Mutating a minibinder against ThiS

The target was ThiS from the Bacillus cereus group, a small sulfur carrier protein of thiamine biosynthesis. The site lay mostly on its β-strands, where exposed hydrophobic side chains were bordered by polar and acidic ones.

Target sequence: MKLFLTDHLLVRLGNEVKLEDNGTFFVDVNTYKDLKNELKKYPLYTELYQEDGKLKNKYFLVLNNEVIEEEHIEKIQFNSDMELTVLLQFAGG

Starting minibinder, 66 residues long: SPAAFRAFRDPKGNRRYIYAIVDGDGFVVTHYVRANGRSTTTYYEVDTEAEARALVDRLEAEALAQ

A model of the two together, with the target as the first chain:
């Protein structure tokens, strides 16, 4: 699957991560659970997730250009063409 | 969840997200563009959901008409 991050989240991956031409990060995982476990290698995880592993309320998920809730994405089997985007839903709050 | 959401590639292939979120008593419309490895984000403040939805539609139409 491919992960698309806006610039302020991209810095949380560090400089060693190889990005594709449009700024996507390929992650070789089949489930959302395994994606979260992989992201624990980076400061990005603590920016996105609470201690209980739930997505922070200030973010929302977009899977293949559609808004999706965590409950639903947890049941999806990823393939290499799927793209997940994380966007900020609270502006100045 | 946002009150309105658009995700598409414009005719030049640039990635765009246009969406409306509640901000206090009003709304903020966010327009994100990723082009040539660089990102630009523009924020618009509007008073009502109807205005926010109309602005999302207008920004999408303008981006697709390039």
């Amino acid at each position: 699957m491919k992960l698309f991050l806006t610039d302020h989240l991209l810095v949380r991956l560090g400089n060693e991560v190889k990005l594709e031409d449009n700024g996507t990060f390929f992650v070789d995982v089949n489930t959302y659970k395994d994606l979260k476990n992989e992201l624990k290698k980076y400061p990005l995880y603590t920016e996105l997730y609470q201690e209980d592993g739930k997505l922070k309320n200030k973010y929302f998920l977009v899977l293949n250009n559609e808004v999706i809730e965590e409950e639903h994405i947890e049941k999806i089997q990823f393939n290499s063409d799927m793209e997940l985007t994380v966007l900020l839903q609270f502006a100045g709050g | 969840s946002p009150a309105a959401f658009r995700a598409f590639r414009d005719p030049k292939g640039n990635r765009r997200y246009i969406y409306a979120i509640v901000d206090g008593d009003g709304f903020v419309v966010t327009h994100y563009v990723r082009a040539n490895g660089r990102s630009t984000t523009t924020y618009y403040e509007v008073d009502t959901e109807a205005e926010a939805r109309a602005l999302v539609d207008r920004l999408e139409a303008e981006a697709l008409a390039q």

The binder presented its own strands to this surface. Its Phe5 lay against target Phe60, Val62, Val67 and Leu87, with binder Pro2 and Tyr19 sharing parts of that patch. Binder Arg15, Tyr17, Tyr32 and Arg34 gathered around target Phe4. Each mutant was made from, and compared with, the best design at that point, called the parent. All structures and effects on binding described here came from computational prediction, and none was measured in a laboratory.

The binder bearing Phe5→Met and Tyr19→Met was predicted to engage the target far less tightly than the parent. Both original rings had rested on target Phe60 and Leu87, and Tyr19 had also hydrogen bonded to the backbone of target Leu88. The mutant could not be placed reliably on the target. Flexible methionines were probably poor substitutes for flat rings, although this pair alone could not show which loss mattered.

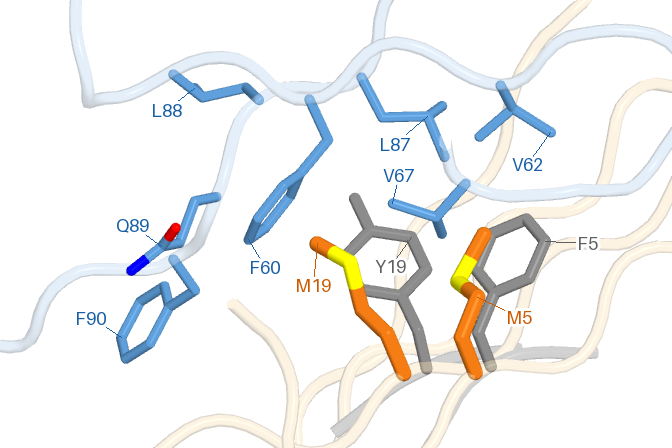
Phe5→Met and Tyr19→Met near target Phe60, Val62, Val67 and Leu87, with old side chains gray, new ones orange and target residues blue. Each close-up shows one of several predicted models, with close polar atoms joined by dashes; only those that persist from model to model count as bonds in the text.

With Tyr32→Phe and Arg34→Gln in place, predicted binding was better than the parent's. Phe32 kept the packing on target Phe4 and Thr6 without the hydroxyl. Gln34 stayed on target Phe4 but exchanged the arginine's salt bridge to target Asp7 for a hydrogen bond to the backbone of target Asn22. Binder Ser39 also lost its hydrogen bond to Asp7. Those links to Asp7 thus seemed dispensable, but neither mutation could be credited separately. Both were carried forward.

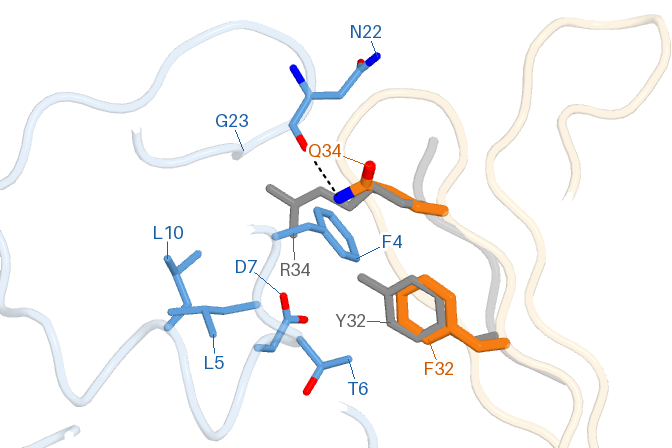
Tyr32→Phe and Arg34→Gln near target Phe4, Thr6, Asp7 and Asn22.

The complex with the Tyr17→Trp mutant was computed to be far weaker than the parent's. Tryptophan still packed on target Phe4, Thr85 and Leu87, but the tyrosine's hydrogen bond to Thr85 was gone. A larger ring apparently could not replace a well-placed hydroxyl, and its bulk may also have fitted less comfortably.

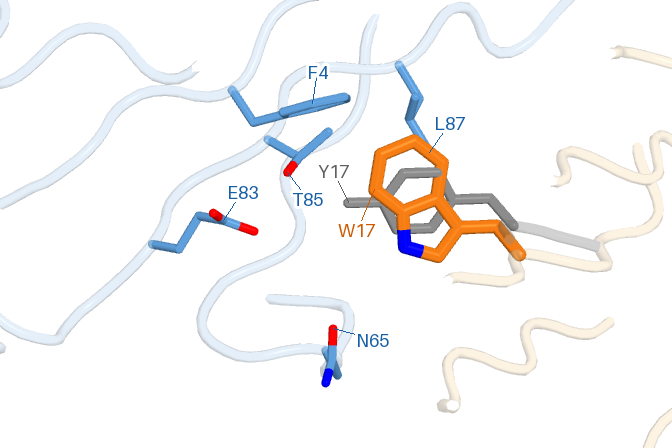
Tyr17→Trp near target Phe4, Thr85 and Leu87.

The binder bearing Ser1→Lys was expected to hold the target about as tightly as the parent. Serine had hydrogen bonded to target Glu69, whereas lysine only grazed target Val67, Glu69 and Gln89. A positive charge near an acid did not guarantee a salt bridge, perhaps because a chain end moves freely in water. Ser1 was retained.

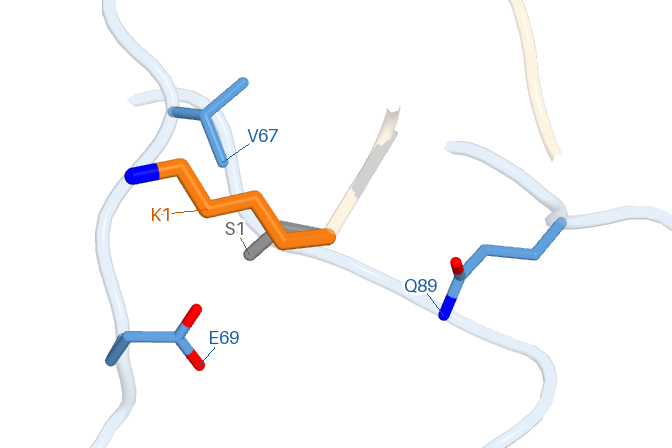
Ser1→Lys near target Val67, Glu69 and Gln89.

With Arg9→Val, the modelled binder engaged the target about as well as the parent. The arginine, on the first strand, had only brushed target Asn22, and valine made no lasting contact. There was seemingly little to lose here, and the parent stayed unchanged.

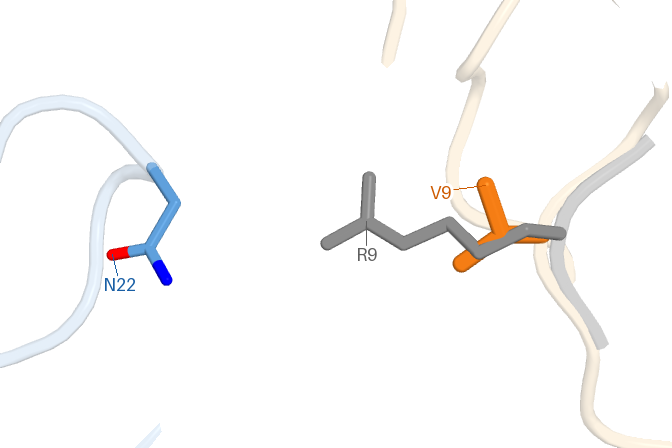
Arg9→Val near target Asn22.

The complex carrying Pro2→Trp and Arg15→Ile was predicted to be far weaker than the parent's. Pro2 had sat on target Phe60 and Val67, while Arg15 had lain against target Phe4 and formed a salt bridge with target Glu83. Isoleucine could not supply that charge, and tryptophan was much bulkier than proline. No trustworthy arrangement of the complex emerged, and either change might have been responsible.

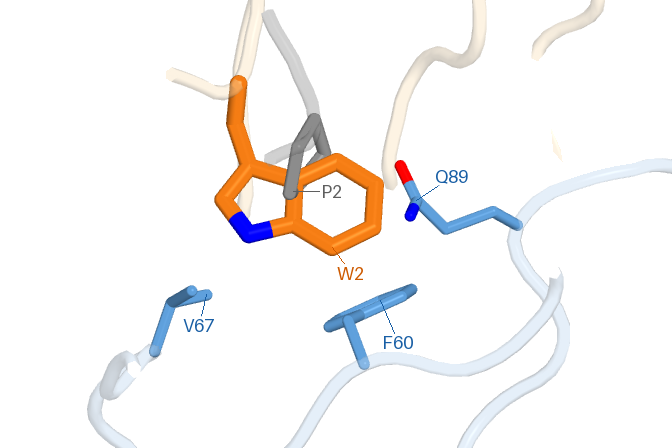
Pro2→Trp, with the mutant laid onto the earlier design's pose, near target Phe60, Val67 and Gln89.

The binder bearing Ala7→Glu was computed to engage the target far less tightly than the parent. The alanine's methyl group, on the first strand, had fitted against target Asn65, and the mutant's position on the target was uncertain. A long, charged side chain plausibly lacked room there, or paid too much to shed its water.

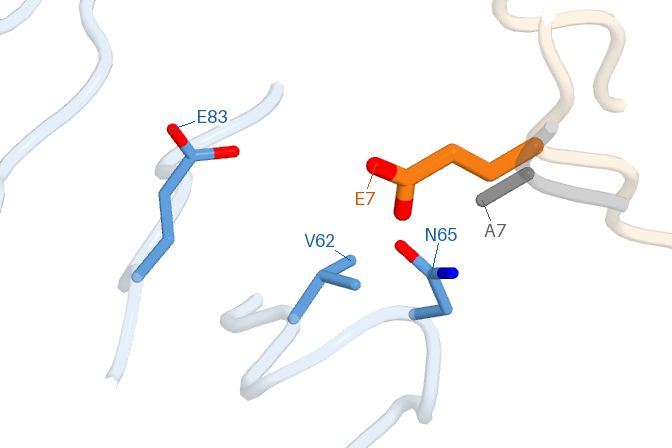
Ala7→Glu near target Val62, Asn65 and Glu83.

With Pro2→Trp alone, predicted binding was far worse than the parent's, again without a dependable bound structure. This mutation was therefore enough to cause a large loss, and the effect of Arg15→Ile remained unknown. The compact proline probably suited target Phe60 and Val67 while also restraining the binder's opening loop.

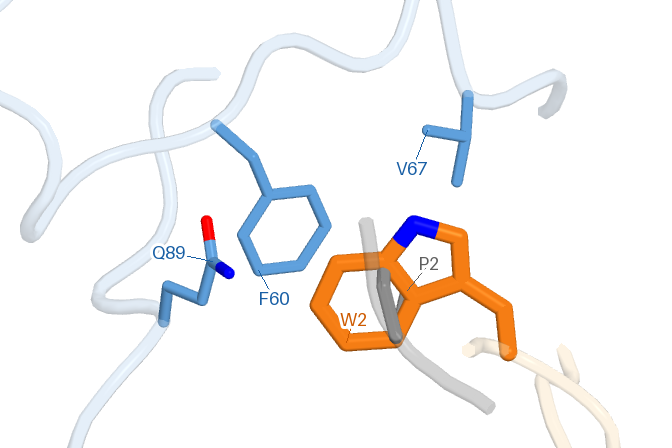
Pro2→Trp near target Phe60, Val67 and Gln89.

The modelled complex with the Phe5→Leu mutant was less tight than the parent's. Leucine kept the contacts with target Val62 and Val67 but lost those with Phe60 and Leu87. Being hydrophobic was apparently insufficient at this first-strand position, where the ring had spanned the whole patch.

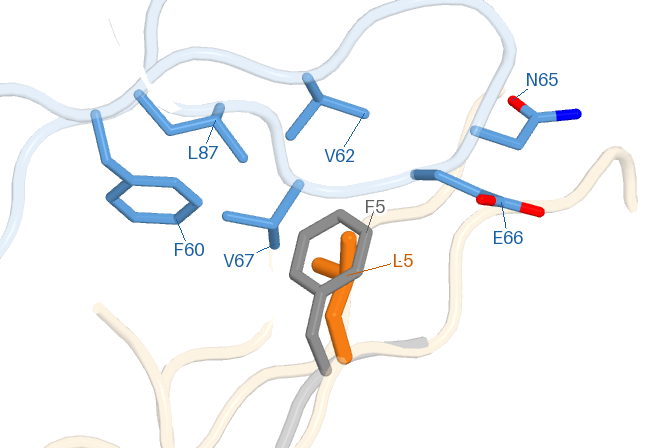
Phe5→Leu near target Phe60, Val62, Val67 and Leu87.

The binder bearing Phe5→Met was predicted to hold the target far less tightly than the parent. Like leucine, methionine reached target Val62 and Val67 and missed Phe60 and Leu87. The contacts did not explain why it fared worse than leucine, though ordering a more flexible chain may have cost more.

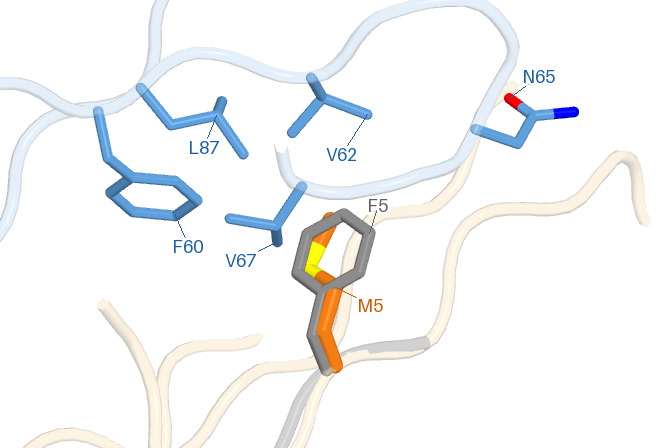
Phe5→Met near target Phe60, Val62, Val67 and Leu87.

With Tyr17→Met and Tyr43→Glu in place, computed binding fell far below the parent's. Met17 still touched target Thr85 and Leu87 but lost both the packing on target Phe4 and the hydrogen bond to Thr85. Binder position 43, on the fourth strand, had no stable target contact before or after. The visible losses pointed to position 17, where tryptophan had forfeited the same hydrogen bond, but an effect of Glu43 on the binder's fold or charge could not be excluded.

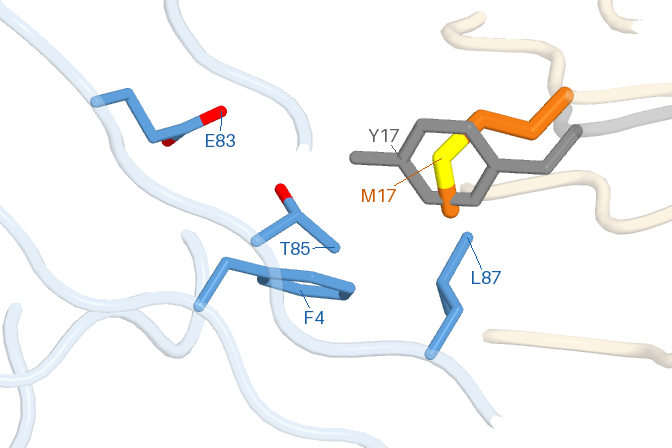
Tyr17→Met near target Phe4, Thr85 and Leu87.

The complex carrying Arg15→Met and Ile21→Glu was expected to be far weaker than the parent's. Met15 remained on target Phe4 without the salt bridge to target Glu83. Glu21 packed on target Gln89 and Phe90, as isoleucine did in this parent, and added a hydrogen bond to the Phe90 backbone. Elsewhere, binder Ser39 gained a backbone hydrogen bond to target Asp7, while binder Phe32 came away from target Phe4. The new hydrogen bonds presumably could not offset the lost contacts or the added negative charge facing an acidic target, but the two mutations were not separated.

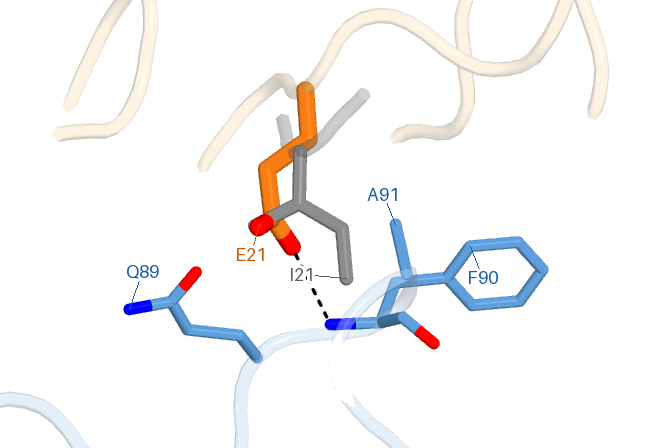
Ile21→Glu near target Gln89, Phe90 and Ala91.

The binder bearing Ile21→Val was predicted to engage the target more tightly than the parent. Valine kept the packing on target Gln89 and gave up that on Phe90, so the contacts offered no clear reason for the gain. It preserved the β-branching that suits a strand, and its smaller size may have accommodated the target's tail more easily. This mutant became the parent.

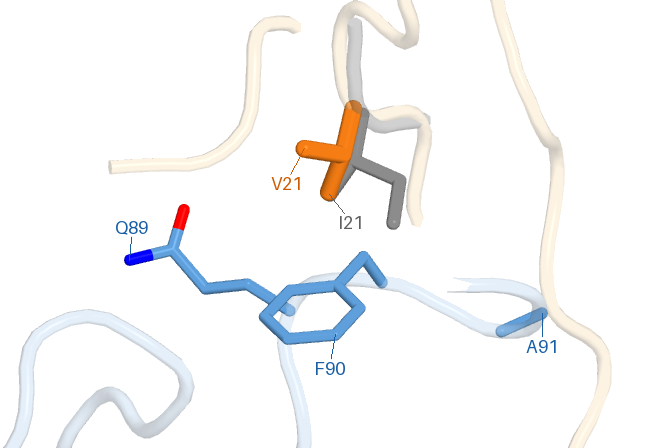
Ile21→Val near target Gln89, Phe90 and Ala91.

With Tyr19→Met, the modelled binder engaged the target far worse than the parent. Methionine retained the contact with target Phe60 but lost the packing on Leu87 and the hydrogen bond to the Leu88 backbone. Tyrosine seemed to do two jobs from the second strand, covering hydrophobic surface with its ring and anchoring the target's main chain with its hydroxyl.

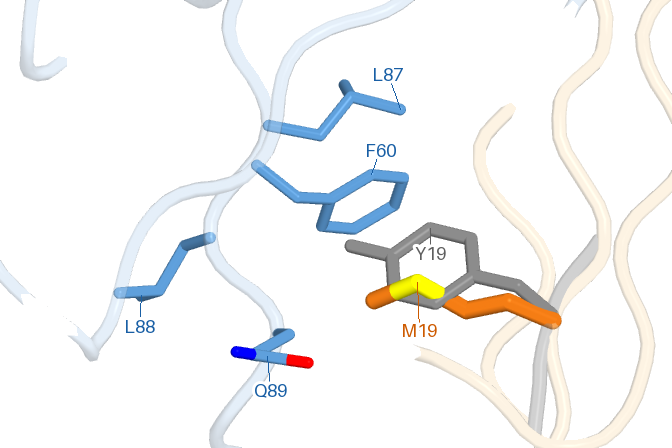
Tyr19→Met near target Phe60, Leu87 and Leu88.

The complex carrying Phe5→Ile and Ser39→Tyr was computed to be far less tight than the parent's. Ile5 held target Phe60 and Val67 but missed Val62 and Leu87. Tyr39 lay against target Phe4, Asp7 and Leu10, where serine had only skimmed Asp7. Given the leucine and methionine results, losing the Phe5 ring was the likelier cause, although Tyr39 was not examined alone.

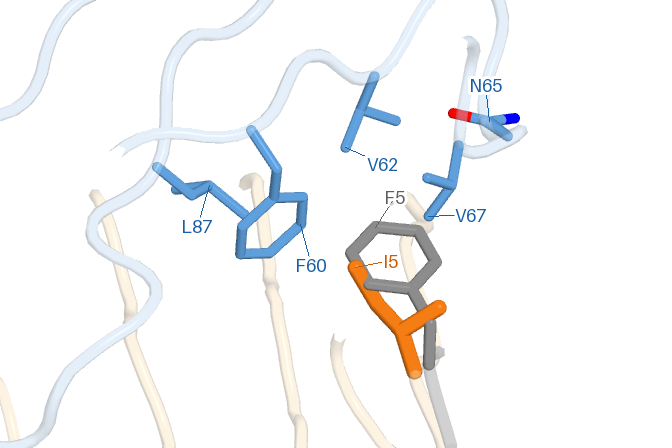
Phe5→Ile near target Phe60, Val62, Val67 and Leu87.

The binder bearing Ser39→Asp was predicted to engage the target more tightly than the parent. In place of serine's glancing contact, this fourth-strand aspartate packed against target Asp7, hydrogen bonded to its backbone, and bonded to it through its own backbone as well. Two negative charges were brought close together, but the hydrogen bonds and packing apparently outweighed the repulsion. The mutation was kept.

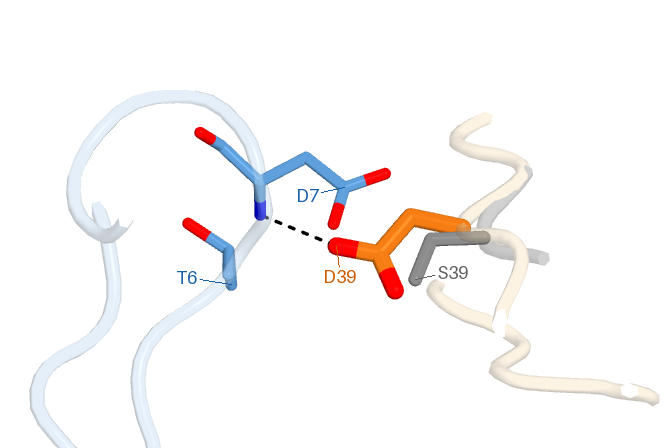
Ser39→Asp near target Thr6 and Asp7.

The best design thus combined Ile21→Val, Tyr32→Phe, Arg34→Gln and Ser39→Asp. Its predicted binding was far better than that of the starting binder, and its interface was modelled with confidence.

Final sequence: SPAAFRAFRDPKGNRRYIYAVVDGDGFVVTHFVQANGRDTTTYYEVDTEAEARALVDRLEAEALAQ

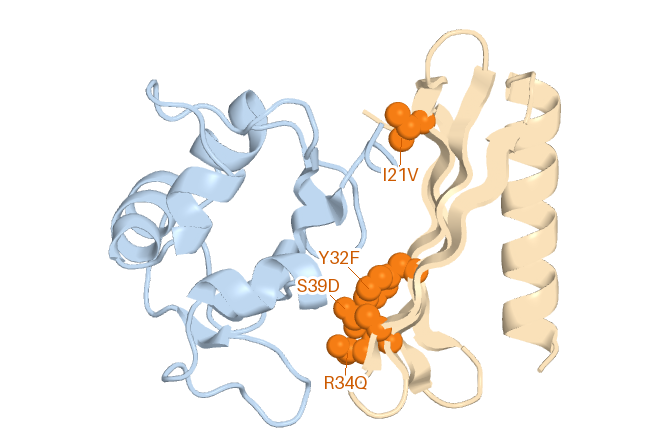
The whole final complex, with the target pale blue, the binder pale orange and the side chains that differ from the start as orange spheres.

Taken together, the predictions favored an aromatic core on the binder's strands: phenylalanine at position 5 to span target Phe60, Val62, Val67 and Leu87, and tyrosines at 17 and 19 to combine packing with hydrogen bonds to target Thr85 and the Leu88 backbone. Around this core they favored compact binder residues, namely Pro2, Ala7 and Val21. Near target Phe4 and Asp7 they preferred Phe32 and Gln34 as a pair, along with an aspartate at 39 making backbone hydrogen bonds. Binder Arg15 and its salt bridge to target Glu83 seemed worth keeping, although it was never mutated alone, while positions 1 and 9 tolerated the changes tried. The changes to avoid, by these predictions, were aliphatic replacements for the core rings, tryptophan at 2 or 17, and glutamate at 7.